The target is acylphosphatase from *Bifidobacterium longum*.

Target sequence: MRQSANLVRKHIVVTGLVQGVGFRYFTVTQARRLGVQGWVRNCRDGSVELEAQGSSDAVQALVEQLAIGPRWSEVSHVAVHDMPIIDETARAFGVRQ

Starting minibinder: SKKKFLSDFNKQQSKDWEKAKKTMTPEEFLRKSGEKLVKQSRKEGFTAEEFAEAFVVMVDNLEIDAELDLSGINIPALFAEALALFLANQ

Predicted complex (target, then binder):
């Protein structure tokens, strides 16, 4: 399967009981396993926000994992919106403050 | 709930680190945080397995959210200390 031919970038906001429960570590782990580039952060409103760039299949798989979340989380909603692709060749997926 | 407790606990520890970092090393703070987790998780009815998982989540949260520097800290030793305390107070 030619995954790189379907490169997408998504802006994602996860709401629920998602801060202080290992969600960002979970997100980084899943993104790196799937070959997804981008970043994740906690927002002041209690949500977790990320940008994810990779193949359409890889980003979809990441979104599915975010909807599950780590054991201690309770995910209420995962909002996903398209955004323009950017140059991520120098960066692994990581936490942003 | 146990999930809500852990979320609230970790948010508070991040705030406490911001205050304590001027007078306390990361290792001292992490040891004290482990002791708090022992006491408070017992009140919430955690099992030893749940405590062990919560300890790992606490360390990850402090490193990632509060930018607590883990350099030079023997995390397995601190975990063993906290777990021993948790088991001894059962």
């Amino acid at each position: 399967m030619r995954q790189s031919a379907n490169l997408v970038r998504k802006h994602i906001v996860v709401t629920g009981l998602v801060q202080g429960v290992g969600f960002r570590y979970f997100t980084v782990t899943q993104a790196r396993r799937l070959g997804v580039q981008g970043w994740v952060r906690n927002c002041r409103d209690g949500s977790v926000e990320l940008e994810a760039q990779g193949s359409s299949d890889a980003v979809q798989a990441l979104v599915e994992q975010l909807a599950i979340g780590p054991r201690w989380s309770e995910v209420s909603h995962v909002a996903v919106h398209d955004m323009p692709i950017i140059d991520e060749t120098a960066r692994a997926f990581g936490v942003r403050q | 709930s146990k999930k809500k407790f852990l979320s609230d606990f970790n948010k508070q520890q991040s705030k406490d680190w911001e205050k304590a970092k001027k007078t306390m090393t990361p290792e001292e703070f992490l040891r004290k945080s482990g002791e708090k987790l022992v006491k408070q998780s017992r009140k919430e009815g955690f099992t030893a397995e749940e405590f062990a998982e919560a300890f790992v989540v606490m360390v990850d949260n402090l490193e990632i959210d509060a930018e607590l520097d883990l350099s030079g800290i023997n995390i397995p030793a601190l975990f063993a200390e906290a777990l021993a305390l948790f088991l001894a107070n059962q």

Every structure and binding outcome here is a computational prediction, not a measurement.

## Candidate 1: K4A

It seems that K4A, placed in the starting design, is unfavorable to predicted binding. K4, in the binder's first helix, rests against the target's L17, which alanine only grazes. The cost could come from losing lysine's positive charge as well as its reach, so that contact may not be the explanation. The starting design remains the parent sequence, the best so far and the base for the next swap.

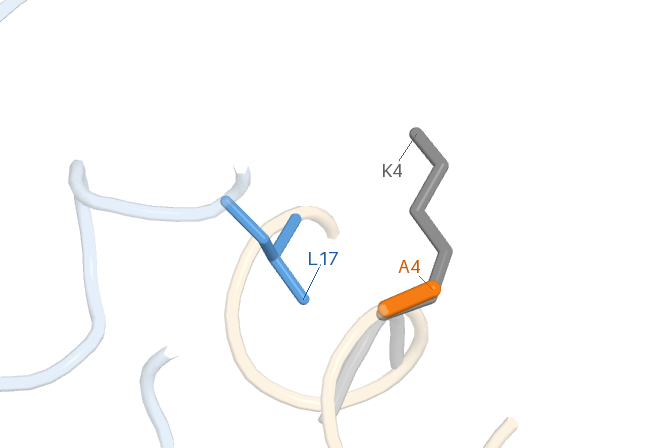
K4A beside target L17, with the old side chain in gray, the new one in orange and the target in blue. Each close-up shows one of several predicted models, with close polar atoms joined by dashes; the text goes by what most predictions agree on, which may be fewer bonds.

## Candidate 2: D65W

Next is D65W. Predicted affinity for the target: much worse. D65, in the binder's third helix, lies against target R24 and forms a salt bridge with it. With tryptophan there, the binder has no reliable placement on the target. Lost charge and added bulk are both plausible causes.

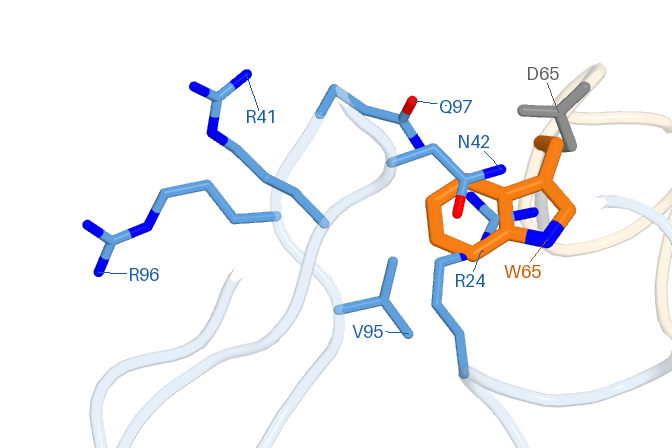
D65W laid onto the parent's pose, near target R24, N42 and V95.

## Candidate 3: A80K

A80K appears inconsequential for modelled binding. The position sits in the binder's fourth helix, where neither alanine nor lysine keeps up any contact with the target. The new charge presumably has no partner across the interface, and the parent sequence keeps its alanine.

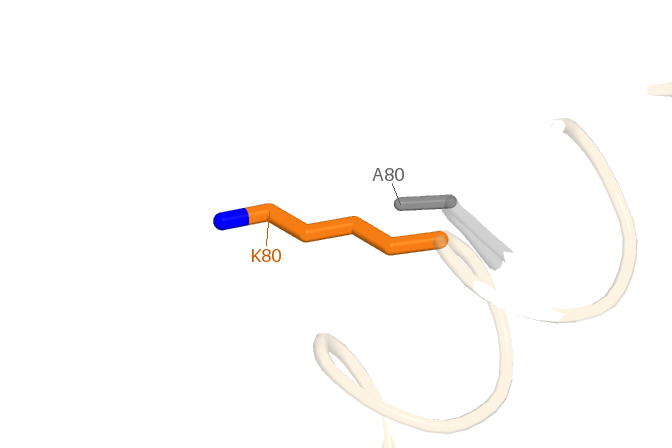
A80K, with no target residue close enough to draw.

## Candidate 4: L6D

Introduce L6D and what you get is a steep decline in predicted binding. L6, in the binder's first helix, nestles against target W72, while the aspartate variant cannot be placed with confidence. A broad aromatic ring is a natural partner for leucine. Aspartate is shorter and costly to strip of water, which probably makes it a poor substitute.

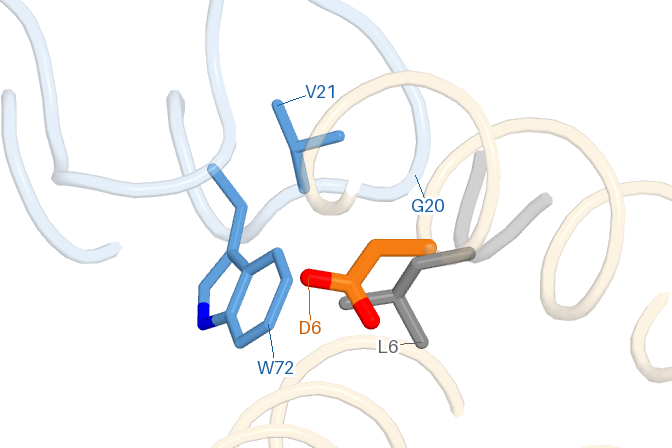
L6D laid onto the parent's pose, near target G20, V21 and W72.

## Candidate 5: E50W

Placed in the parent sequence, E50W seems strongly unfavorable to computed binding. From the binder's third helix, E50 makes a salt bridge with target R71 and leans on the neighboring W72. Tryptophan keeps the W72 contact but gives up the bridge. This suggests that extra aromatic surface cannot replace negative charge near R71.

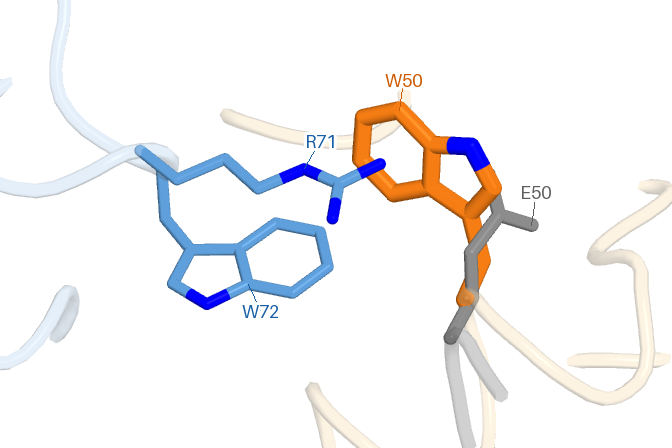
E50W with target R71 and W72.

## Candidate 6: D65N

On to D65N. Expected affinity: sharply reduced. Asparagine is almost the same size and shape as aspartate, yet no convincing bound arrangement emerges. That makes this a cleaner test than tryptophan: bulk hardly changes, so the likely loss is the negative charge that pairs with target R24.

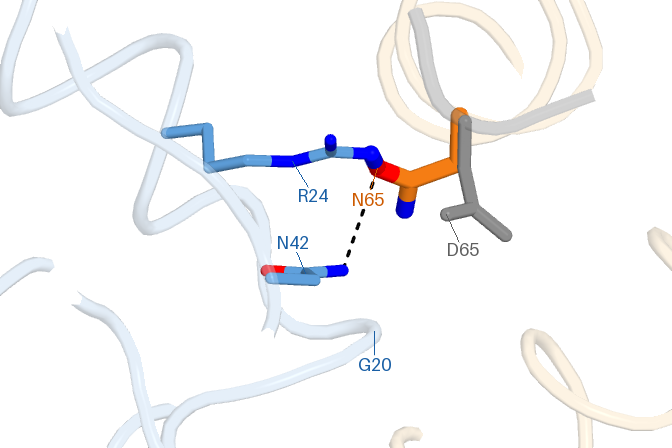
D65N with target G20, R24 and N42.

## Candidate 7: K2W

K2W appears highly detrimental to predicted binding. K2, near the start of the binder's first helix, only brushes target W72, but replacing it with tryptophan leaves the binder's position uncertain. So faint a contact does not explain so large an effect.

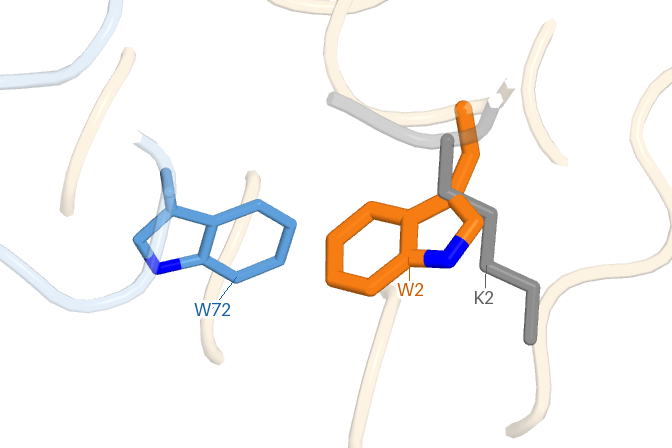
K2W beside target W72.

## Candidate 8: D65Y

Introduce D65Y and modelled binding falls a long way. Tyrosine offers a ring and a hydroxyl, either of which can interact with arginine in principle, but this variant has no dependable fit on the target. Like tryptophan and asparagine, it lacks a negative charge, again pointing to the salt bridge with target R24.

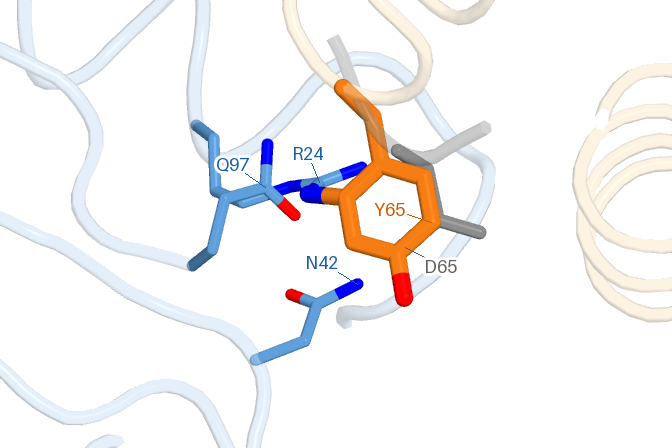
D65Y with target R24, N42 and Q97.

## Candidate 9: E53D

It seems that E53D, placed in the parent sequence, is favorable to predicted binding. In the binder's third helix, E53 lies against target R71 and W72 and forms a salt bridge with R71. Aspartate, one carbon shorter, keeps both interactions with R71 and trades the packing against W72 for a hydrogen bond to it.

The binder's nearby acids also shift: E49 gains a salt bridge with target R71, while E50 loses its own. The shorter side chain may arrange this acidic cluster better, though the gain cannot be pinned on any single contact. E53D joins the parent sequence.

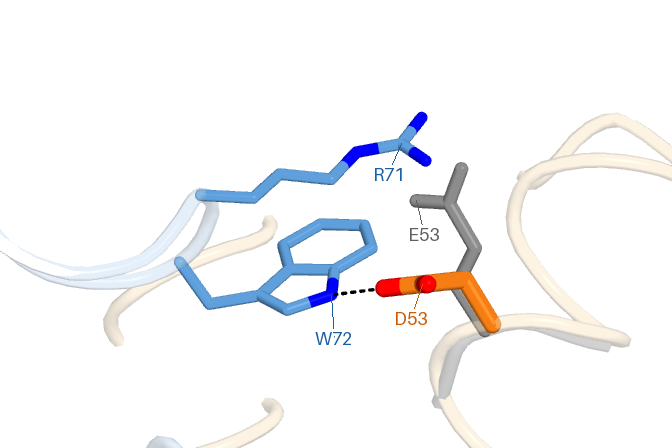
E53D with target R71 and W72.

## Candidate 10: K2M

Now K2M. Computed affinity: worse than the new parent's. Methionine skims target W72 just as lysine does, so the contacts offer no explanation. Both methionine and tryptophan replace a charged side chain with a hydrophobic one, which may be what this position tolerates poorly.

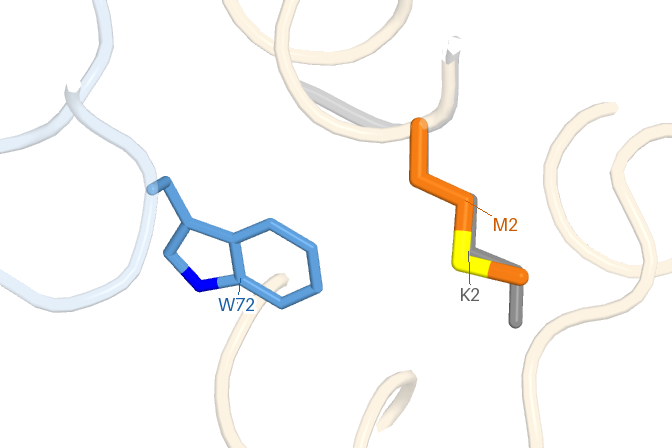
K2M beside target W72.

## Candidate 11: I64R

I64R appears very damaging to expected binding. In the parent sequence, I64 reaches from the third helix to target R24, Y25 and V95. With arginine, no trustworthy complex is predicted. The swap likely spoils a snug hydrophobic fit while bringing another positive charge close to R24.

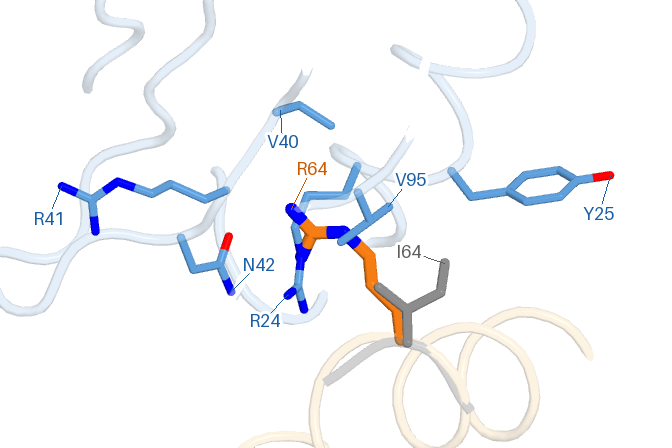
I64R laid onto the parent's pose, near target R24, Y25 and V95.

## Candidate 12: S7H

Make the swap S7H and you get a decline in predicted binding. S7, in the binder's first helix, touches target L17 and hydrogen bonds to the backbone of target Q19. Histidine contacts both residues but loses that bond.

The effects spread: binder K3 gains packing against target S73 and loses it against E74, while binder K11 and D53 stop packing against target Q19 and R71, respectively. A small hydroxyl probably suits this close approach to the backbone better than a ring does.

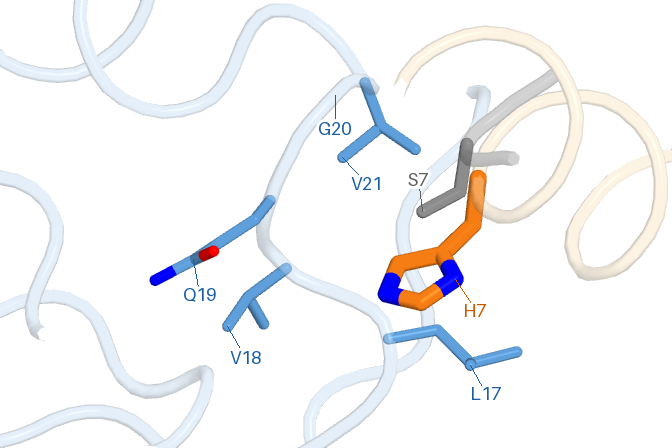
S7H beside the target stretch from L17 to V21.

## Candidate 13: D65P

In the parent sequence, D65P seems strongly unfavorable to modelled binding. Proline still sits against target R24, but the salt bridge is gone. It may also strain the helix, though the simplest reading is that tryptophan, asparagine, tyrosine and proline all suffer from the same missing charge.

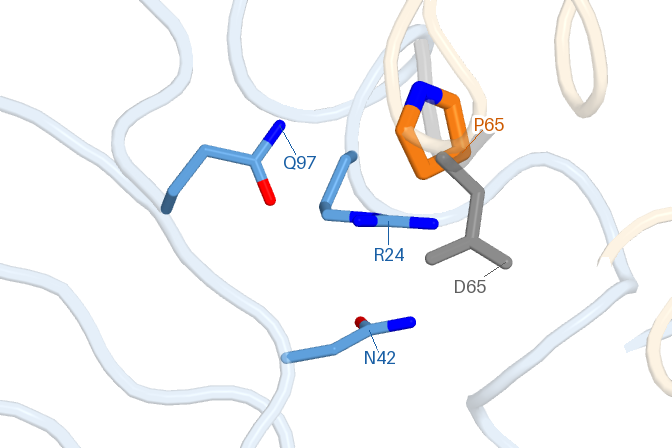
D65P with target R24, N42 and Q97.

## Candidate 14: K3R

Next is K3R. Predicted affinity: about the same. From the binder's first helix, either side chain lies against target W72 and E74, and the hydrogen bond to the backbone of target S73 persists. Both residues are long and positively charged, and apparently do the same job. The parent sequence keeps K3.

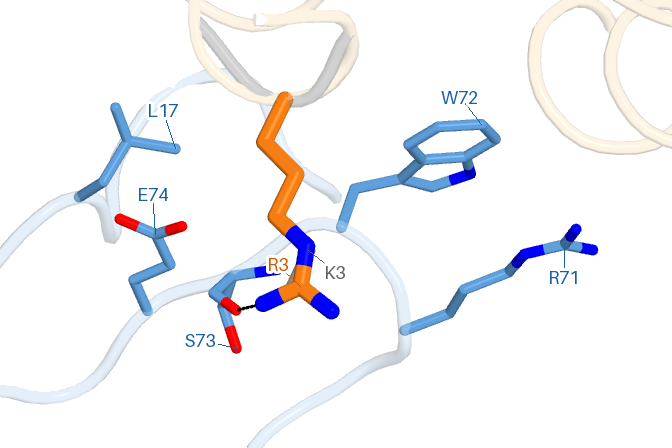
K3R with target W72, S73 and E74.

## Candidate 15: D60V

D60V appears beneficial to computed binding. This position in the binder's third helix rests against target Y25 before and after the swap, so what changes is the chemistry of the contact. Valine probably gives the tyrosine ring a better nonpolar partner and avoids partly burying a charge. D60V joins E53D in the parent sequence.

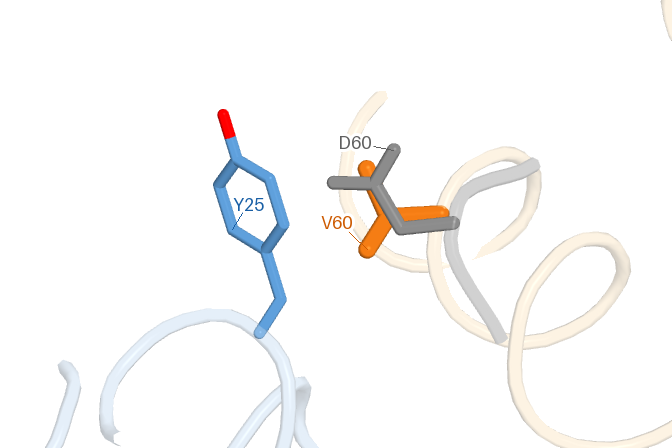
D60V beside target Y25.

## Candidate 16: K4R

Introduce K4R and what you get is no real shift in predicted binding. Arginine only grazes target L17, where lysine sits against it. Alanine loosens that contact too and fares worse, which suggests that positive charge or a long side chain matters more here than the L17 contact itself. K4 stays.

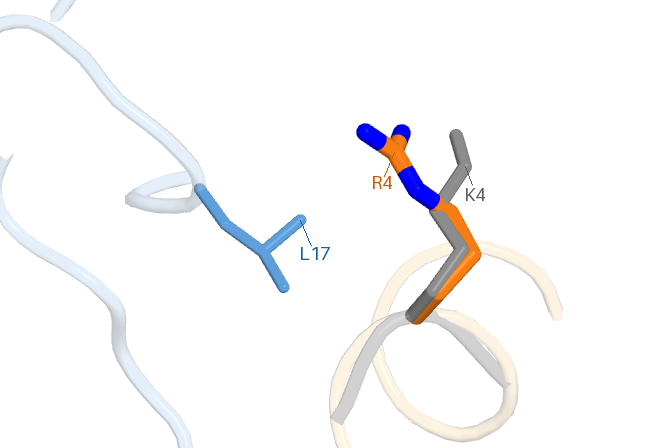
K4R beside target L17.

## The final design

The best design is the starting sequence with E53D+D60V. It is predicted to bind far better than the start, and its interface is modelled with confidence.

Final sequence: SKKKFLSDFNKQQSKDWEKAKKTMTPEEFLRKSGEKLVKQSRKEGFTAEEFADAFVVMVVNLEIDAELDLSGINIPALFAEALALFLANQ

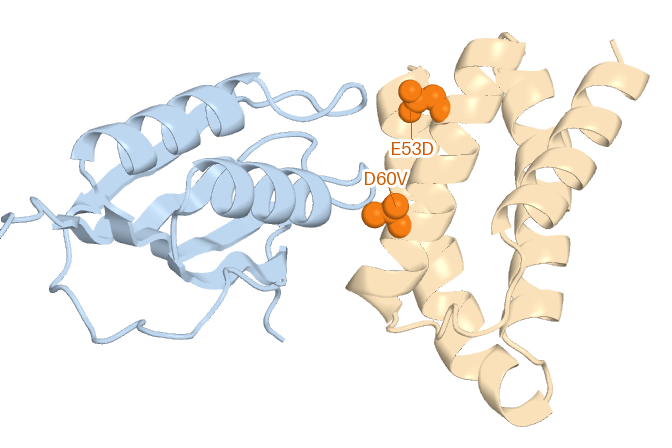
The whole final complex, with the target in pale blue, the binder in pale orange and the side chains changed by E53D+D60V as orange spheres.

## What this target wants

The predictions favor acids facing the target's arginines. Binder D65 pairs with target R24, and every neutral replacement tried is heavily penalized. Beside target R71, they favor an acidic cluster on the binder: E49 and D53 make the salt bridges, with aspartate preferred to glutamate at 53, while E50 rests against target W72.

They also favor nonpolar side chains against the target's rings and valines. Binder L6 and F46 meet target W72, binder V57 meets target V21, and binder V60 and I64 meet target Y25, with I64 also reaching V95. Avoid charge at binder positions 6, 60 and 64. The roles of F46, E49 and V57 rest on modelled contacts alone.

Along the binder's first helix, the predicted interface uses hydrogen bonds to the backbone of the target's loops: K3 to target S73, S7 to target Q19 and the untested N10 to target G20. The predictions favor a small hydrogen-bonding side chain at binder position 7, accept lysine or arginine at 3 and 4, and prefer lysine to the hydrophobic alternatives tried at 2.